Nanobody design against a DUF2007 domain-containing protein from Bacillales

The surface this nanobody covers on its target, a DUF2007 domain-containing protein from Bacillales, brings together a strand, neighbouring loops and a lysine-rich terminal helix. All structures and binding outcomes described here come from computation, not measurement.

Target sequence: MGCRCMWIKWVTIHESYGLPRIAQECRRYLEMKGIRVRLLSKQTKKAGHVYTLQVPLAQQEQAKVLLRDFKNTLK

Starting nanobody, numbered sequentially along the chain rather than by an antibody scheme: QVQLQESGGGLVQAGGSLRLSCAASGTTDDIVVMGWYRQAPGKERELVAGIYSGGSTDYADSVKSRFTISRDNAKNTVYLQMNSLKPEDTAVYYCAALVFNDVFRQYWGQGTQVTVSS

A model of the two together, with the target as the first chain:
Amino acid sequence: MGCRCMWIKWVTIHESYGLPRIAQECRRYLEMKGIRVRLLSKQTKKAGHVYTLQVPLAQQEQAKVLLRDFKNTLK
Amino acid sequence: QVQLQESGGGLVQAGGSLRLSCAASGTTDDIVVMGWYRQAPGKERELVAGIYSGGSTDYADSVKSRFTISRDNAKNTVYLQMNSLKPEDTAVYYCAALVFNDVFRQYWGQGTQVTVSS
Repeated sequence: MGCRCMWIKWVTIHESYGLPRIAQECRRYLEMKGIRVRLLSKQTKKAGHVYTLQVPLAQQEQAKVLLRDFKNTLK
Repeated sequence: QVQLQESGGGLVQAGGSLRLSCAASGTTDDIVVMGWYRQAPGKERELVAGIYSGGSTDYADSVKSRFTISRDNAKNTVYLQMNSLKPEDTAVYYCAALVFNDVFRQYWGQGTQVTVSS
């Protein structure tokens, strides 16, 4: 079976702390544009809640272009 | 890289006020959020207030109406005006900046102690 023999390398494109809204908005924006996104959240002692967005390596360059567009939408 | 320097911490009586400052230096053109976090002994670090590059703001419920975040874009500096201080506001306050450089990453200051005595 093809899919089980293949793995995706995930790369981080967003890491923020205690900012769930911007992380969710960024994920939504990328997904609307066809990027596969994984949102991870973790409670840490030192830095509180960490929000990490990851995309497949194969989509990294497309995602970086879209992140610049997303940045320009922030008010 | 971005460097953040906090100032303005200290000891104050309950009901008093303090103003924290955070100056950003280095590659500051792509700062998208600047904010203040705090950490009391034995507790996790929490967001206190944040200000986006476009001017919108977020506050923790516990400080809403008492604290005000503001920004001087010409100096790449944010301020936290803290009024009606309570002993539970005692913590180390950290400045942070969410920076876009191909990806989003967050940078931290060294922290400044705020102590509110009753």

At the start, binder F104 in CDR3 pairs its backbone with target I13 and E15 and lays its ring against target H14, L67, F70 and K71. Binder F100, V32 and D30 also meet that helix, while CDR2 reaches target R21, I22 and K75. Binder Y37, Q106 and W108 gather around target Y17. Every swap below is made in the binder.

1. Change: S56->G. The predicted hold on the target is looser. In CDR2, the serine hydrogen-bonds to the backbone of target K75, whereas glycine only grazes that residue. Losing the hydroxyl and making the loop more flexible may both contribute, and packing against target S16, Y17 and K71 also falls away.

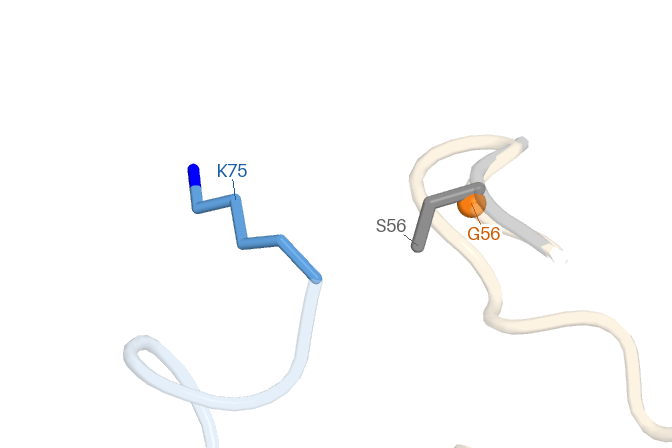
S56->G near target K75, with the old binder laid onto the new pose and, as in all close-ups, the old side chain gray, the new one orange and target residues blue. The close-ups each come from a single predicted structure, whose polar contacts are dashed; the text follows the consensus of the predictions, so the two can differ.

2. It seems from the prediction that the G54->R variant binds less strongly than the running best. The CDR2 glycine hardly reaches target L74 and K75. Arginine packs against K75 but brings like charges together, while binder D30 and S56 lose their bonds to the target. In this setting, the added packing apparently fails to offset those costs.

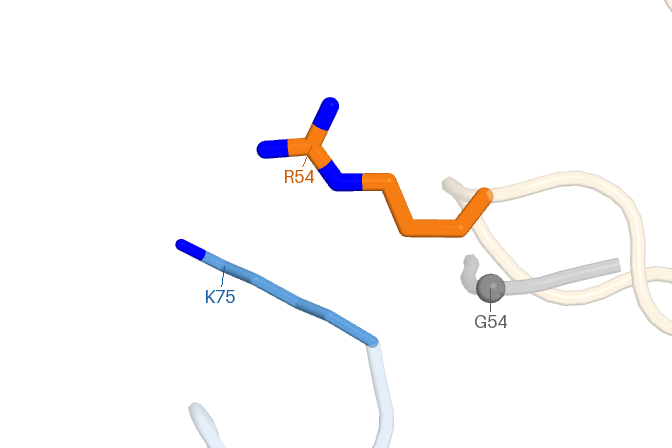
G54->R beside target K75.

3. For this binder, Y52->S is predicted to hinder binding. The CDR2 tyrosine packs against target R21 and I22 and hydrogen-bonds to R21, while serine makes no lasting contact. A large ring is probably needed to span this gap, and new contacts from binder Q106 to target E15 and S16 do not compensate.

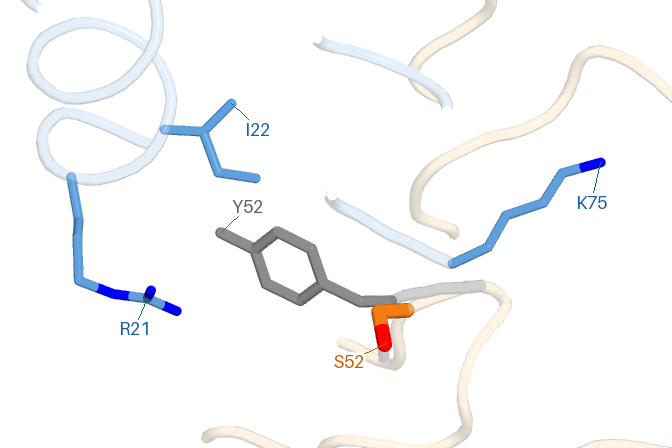
Y52->S with target R21, I22 and K75.

4. The bottom line on D102->G/Q106->N is much poorer predicted binding. In CDR3, glycine gives up the aspartate's packing against target K64. Asparagine keeps the hydrogen bond to the backbone of target Y17 but packs against S16 instead of Y17. Binder D30 also loses target K71. Shortening both side chains may leave the loop poorly supported, though their effects cannot be separated.

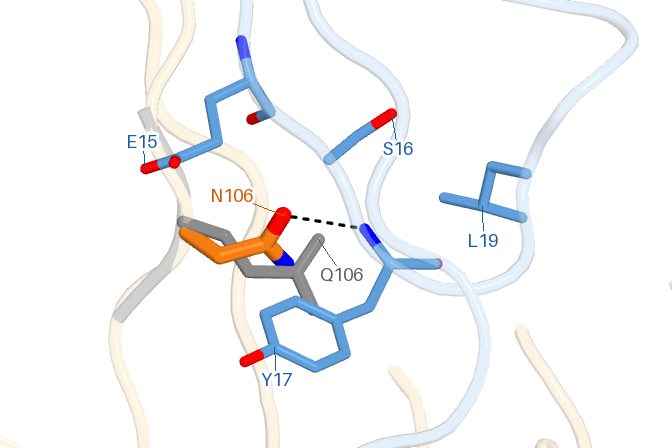
Q106->N with target E15, S16, Y17 and L19.

5. Change: D30->K/G54->S/L98->I. The modelled grip on the target loosens. Lysine in CDR1 abandons the aspartate's salt bridge with target K71, itself positively charged. In CDR3, isoleucine packs against target L19 in place of the leucine's S16 and I22. The new serine gains a hydrogen bond to the backbone of target K75, but the combination still falls short, with no single swap identifiable as the cause.

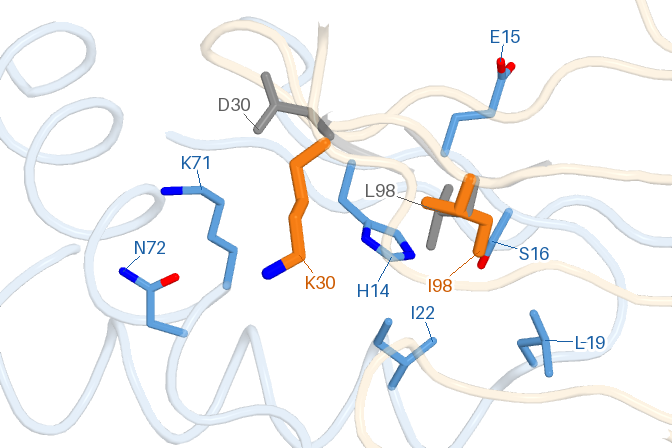
L98->I and D30->K with target S16, L19, I22 and K71.

6. The V33->Y/S53->V/G54->R variant is expected to bind more strongly than the running best. Tyrosine in CDR1 packs against target L19 and I22, which the smaller valine scarcely reaches. Position 53 goes from grazing target L74 to no stable contact. Arginine now hydrogen-bonds to the backbone of target N72 and L74, and it and binder G55 pair backbones with target K75, although binder D30 loses target K71. Since G54->R alone was unfavourable, its contribution appears to depend on its companions. All three swaps are carried forward.

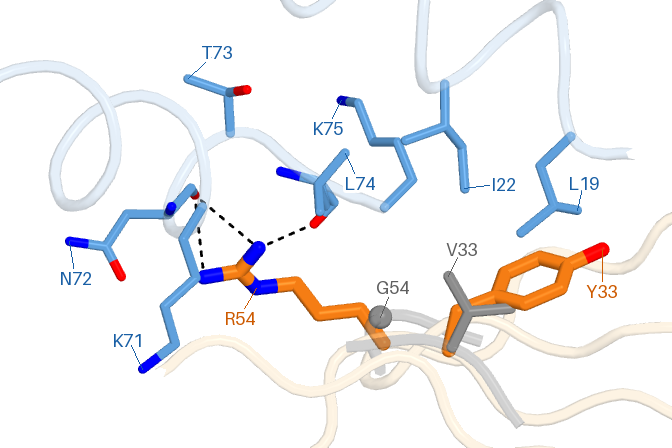
G54->R and V33->Y with target L19, I22, N72, L74 and K75.

7. For this binder, S56->M/F100->W is roughly neutral for predicted binding. Methionine packs against target K75, as serine now does, and tryptophan covers the same target L67, R68 and K71 as phenylalanine. The extra bulk finds no new partners, and the returning salt bridge between binder D30 and target K71 brings no clear benefit. Neither swap is kept.

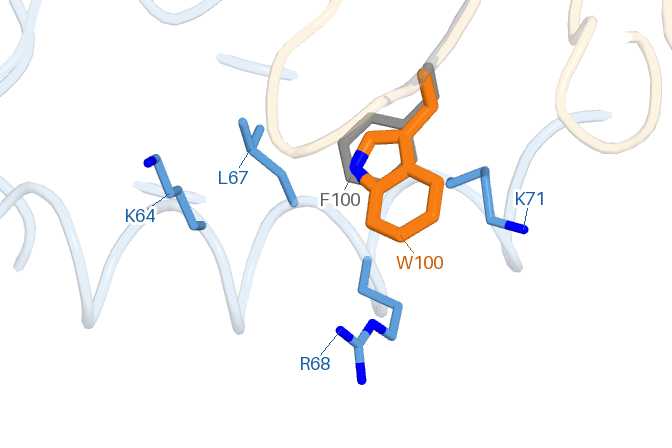
F100->W with target K64, L67, R68 and K71.

8. On V103->F/F104->V, the computed verdict is far poorer binding. Position 103 still packs against target I13, and position 104 keeps its backbone pairing, but valine cannot reach target F70 and K71 as the ring did. Binder F100 also leaves target L67 and R68 for F70. Moving the ring one place along CDR3 probably underfills the space between strand and helix, although the swaps are not tested apart.

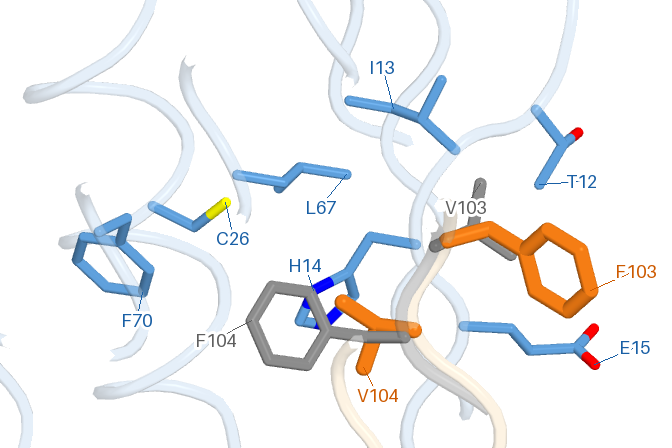
F104->V and V103->F with target I13, H14, E15, L67 and F70.

9. Change: G55->N/L98->R/F100->K. The predicted hold is far looser. No reliable bound arrangement emerges, so the new contacts are unknown. Previously, binder G55 paired with the backbone of target K75, L98 packed against target I22, and F100 lay on target L67, R68 and K71. Replacing hydrophobic side chains with positive ones near a basic helix is a plausible cause.

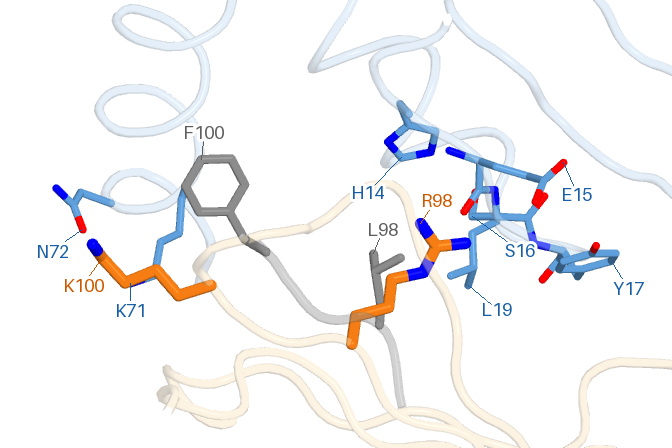
F100->K and L98->R, laid onto the earlier design's pose, with target S16, Y17, L19, K71 and N72.

10. It appears that the D102->E/F104->Y variant binds more strongly than the running best, as modelled. Glutamate, longer than aspartate, adds a salt bridge to its packing against target K64. Tyrosine retains the strand pairing and the packing against target H14, L67 and F70, and adds hydrogen bonds to the backbone of target L67 and K71. Both swaps add polar contacts with little change in shape, so either may contribute, and both are carried forward.

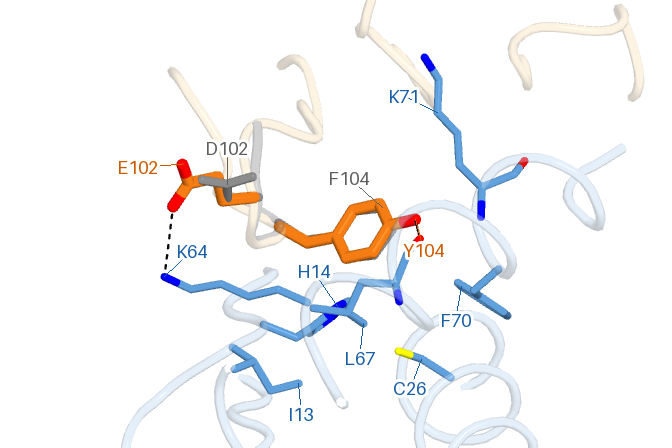
F104->Y and D102->E with target I13, H14, K64, L67, F70 and K71.

11. For this binder, L98->K is predicted to hinder binding severely. Leucine packs against target I22, whereas the lysine variant yields no trustworthy complex. Burying a charge at this hydrophobic spot is probably costly, which would also fit the result for the variant carrying arginine here.

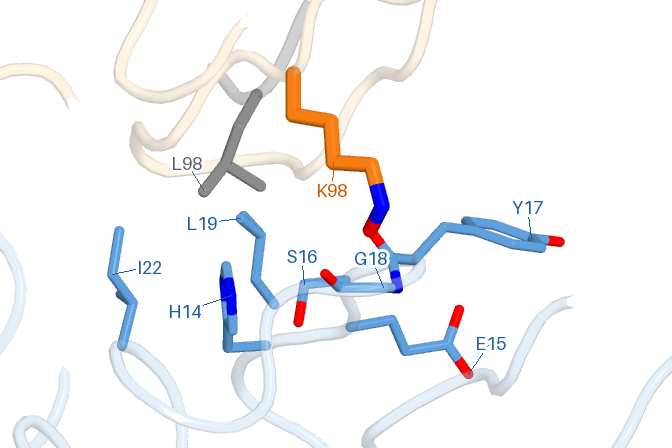
L98->K with target S16, Y17, L19 and I22.

12. The bottom line on R54->K is that predicted binding is essentially unaffected. Lysine keeps the packing and backbone pairing with target K75, and hydrogen-bonds to the backbone of target N72 instead of L74. Either long, flexible donor seems able to serve the end of the helix. Arginine stays.

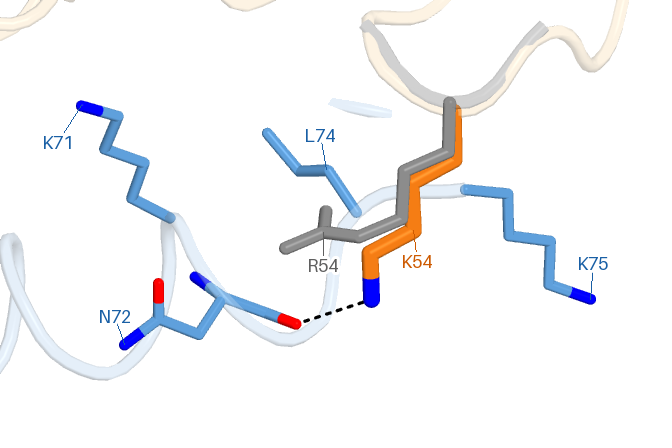
R54->K with target K71, N72, L74 and K75.

13. Change: D29->E/R54->Y/E102->D. The computed hold on the target is looser. Position 29 only brushes target K71 with either acid. Tyrosine packs against target K75 but lacks the arginine's hydrogen bonds, and the shorter aspartate at 102 loses the salt bridge with target K64. The losses at 54 and 102 are the likelier causes, in unknown proportion.

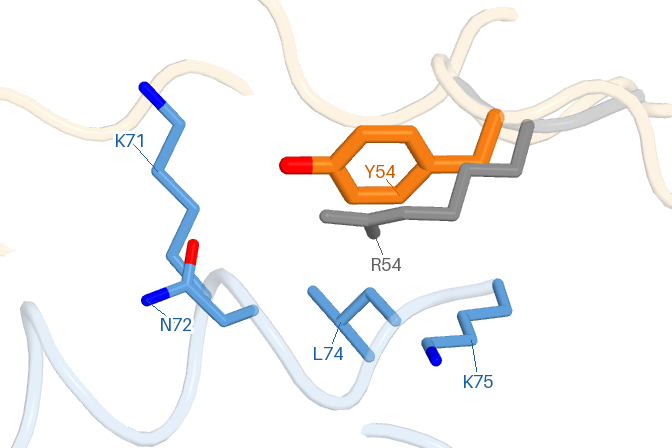
R54->Y with target K71, N72, L74 and K75.

14. The prediction suggests that the Y33->V variant binds less strongly than the running best. Restoring the original valine removes the packing against target L19 and leaves only a glancing contact with I22. This swap isolates the tyrosine's contribution, which most likely comes from covering that hydrophobic patch.

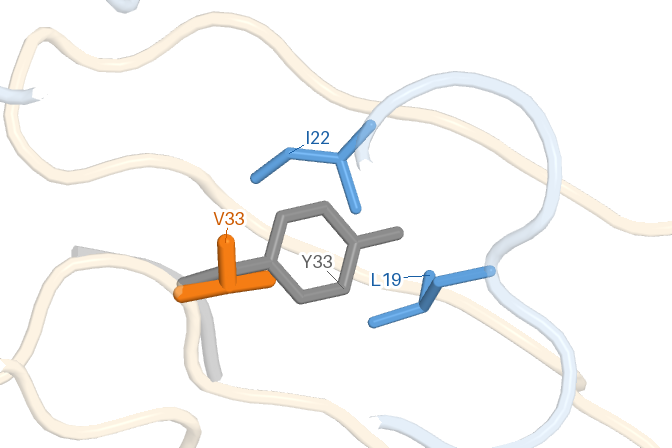
Y33->V with target L19 and I22.

15. For this binder, D30->N is expected to be about binding-neutral. Asparagine replaces the salt bridge and packing against target K71 with a hydrogen bond, and binder G55 regains its backbone pairing with target K75. A negative charge here therefore seems dispensable. Aspartate is retained.

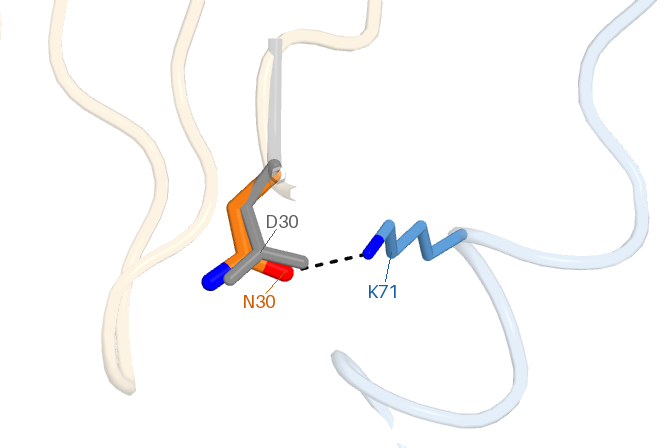
D30->N beside target K71.

16. On Q106->F, the computed verdict is improved binding. Both side chains pack against target S16 and Y17, but phenylalanine gives up the hydrogen bond to the Y17 backbone, and binder D58 loses a salt bridge with target R21. The contacts alone do not explain the gain, though a flat, nonpolar ring may fit better beside target Y17. The swap is carried forward.

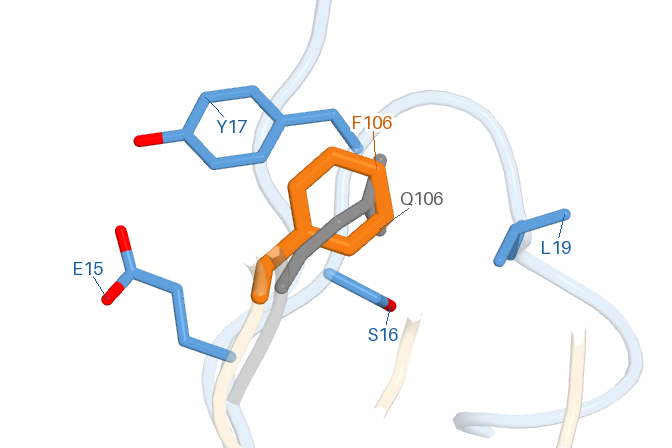
Q106->F with target E15, S16, Y17 and L19.

17. Change: Y52->Q/R54->H/V103->S. The predicted hold is much looser, and no dependable pose is found. In the running best, binder Y52 packs against target I22, L74 and K75, R54 bonds to the target's terminal backbone, and V103 packs against target I13, K64 and L67. Shrinking all three, and making 52 and 103 more polar, may undermine CDR2 and CDR3 together.

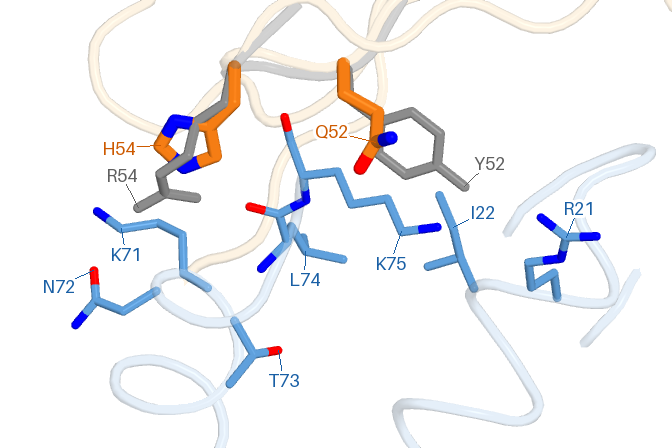
R54->H and Y52->Q, laid onto the earlier design's pose, with target I22, N72, L74 and K75.

The best design overall is variant 16, which carries V33->Y/S53->V/G54->R/D102->E/F104->Y/Q106->F. It is predicted to bind far better than the start, with a confidently modelled interface.

Final sequence: QVQLQESGGGLVQAGGSLRLSCAASGTTDDIVYMGWYRQAPGKERELVAGIYVRGSTDYADSVKSRFTISRDNAKNTVYLQMNSLKPEDTAVYYCAALVFNEVYRFYWGQGTQVTVSS

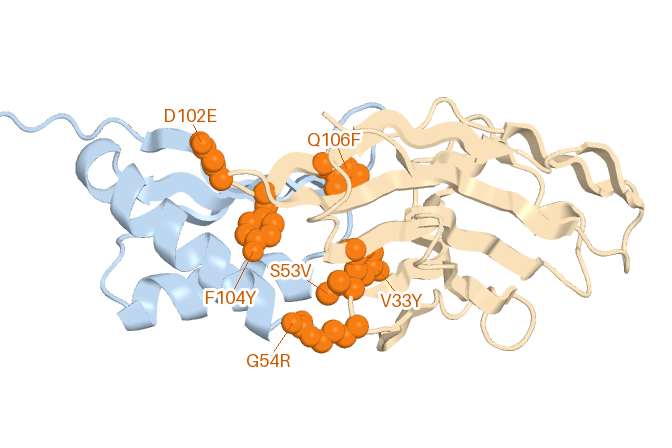
The final complex, with the target pale blue, the binder pale orange and side chains that differ from the start as orange spheres.

Against this target, the predictions favor an interface carried by CDR3 and supported by aromatic residues in the other loops. Binder position 104 suits a ring between the strand and the helix, 100 a ring on target L67, R68 and K71, and 106 a phenylalanine beside target Y17. Tyrosines at binder 33 and 52, with leucine at 98, cover the patch around target L19 and I22. At the edges, the favored designs have glutamate at 102 facing target K64, aspartate or asparagine at 30 facing target K71, and arginine or lysine at 54, though the latter position gained only alongside the swaps at 33 and 53.

The predictions most clearly disfavor positive charge at binder 98, small side chains at 33 and 52, and glycine at 56. Combined swaps also caution against removing the rings at 100 and 104 or shortening 102.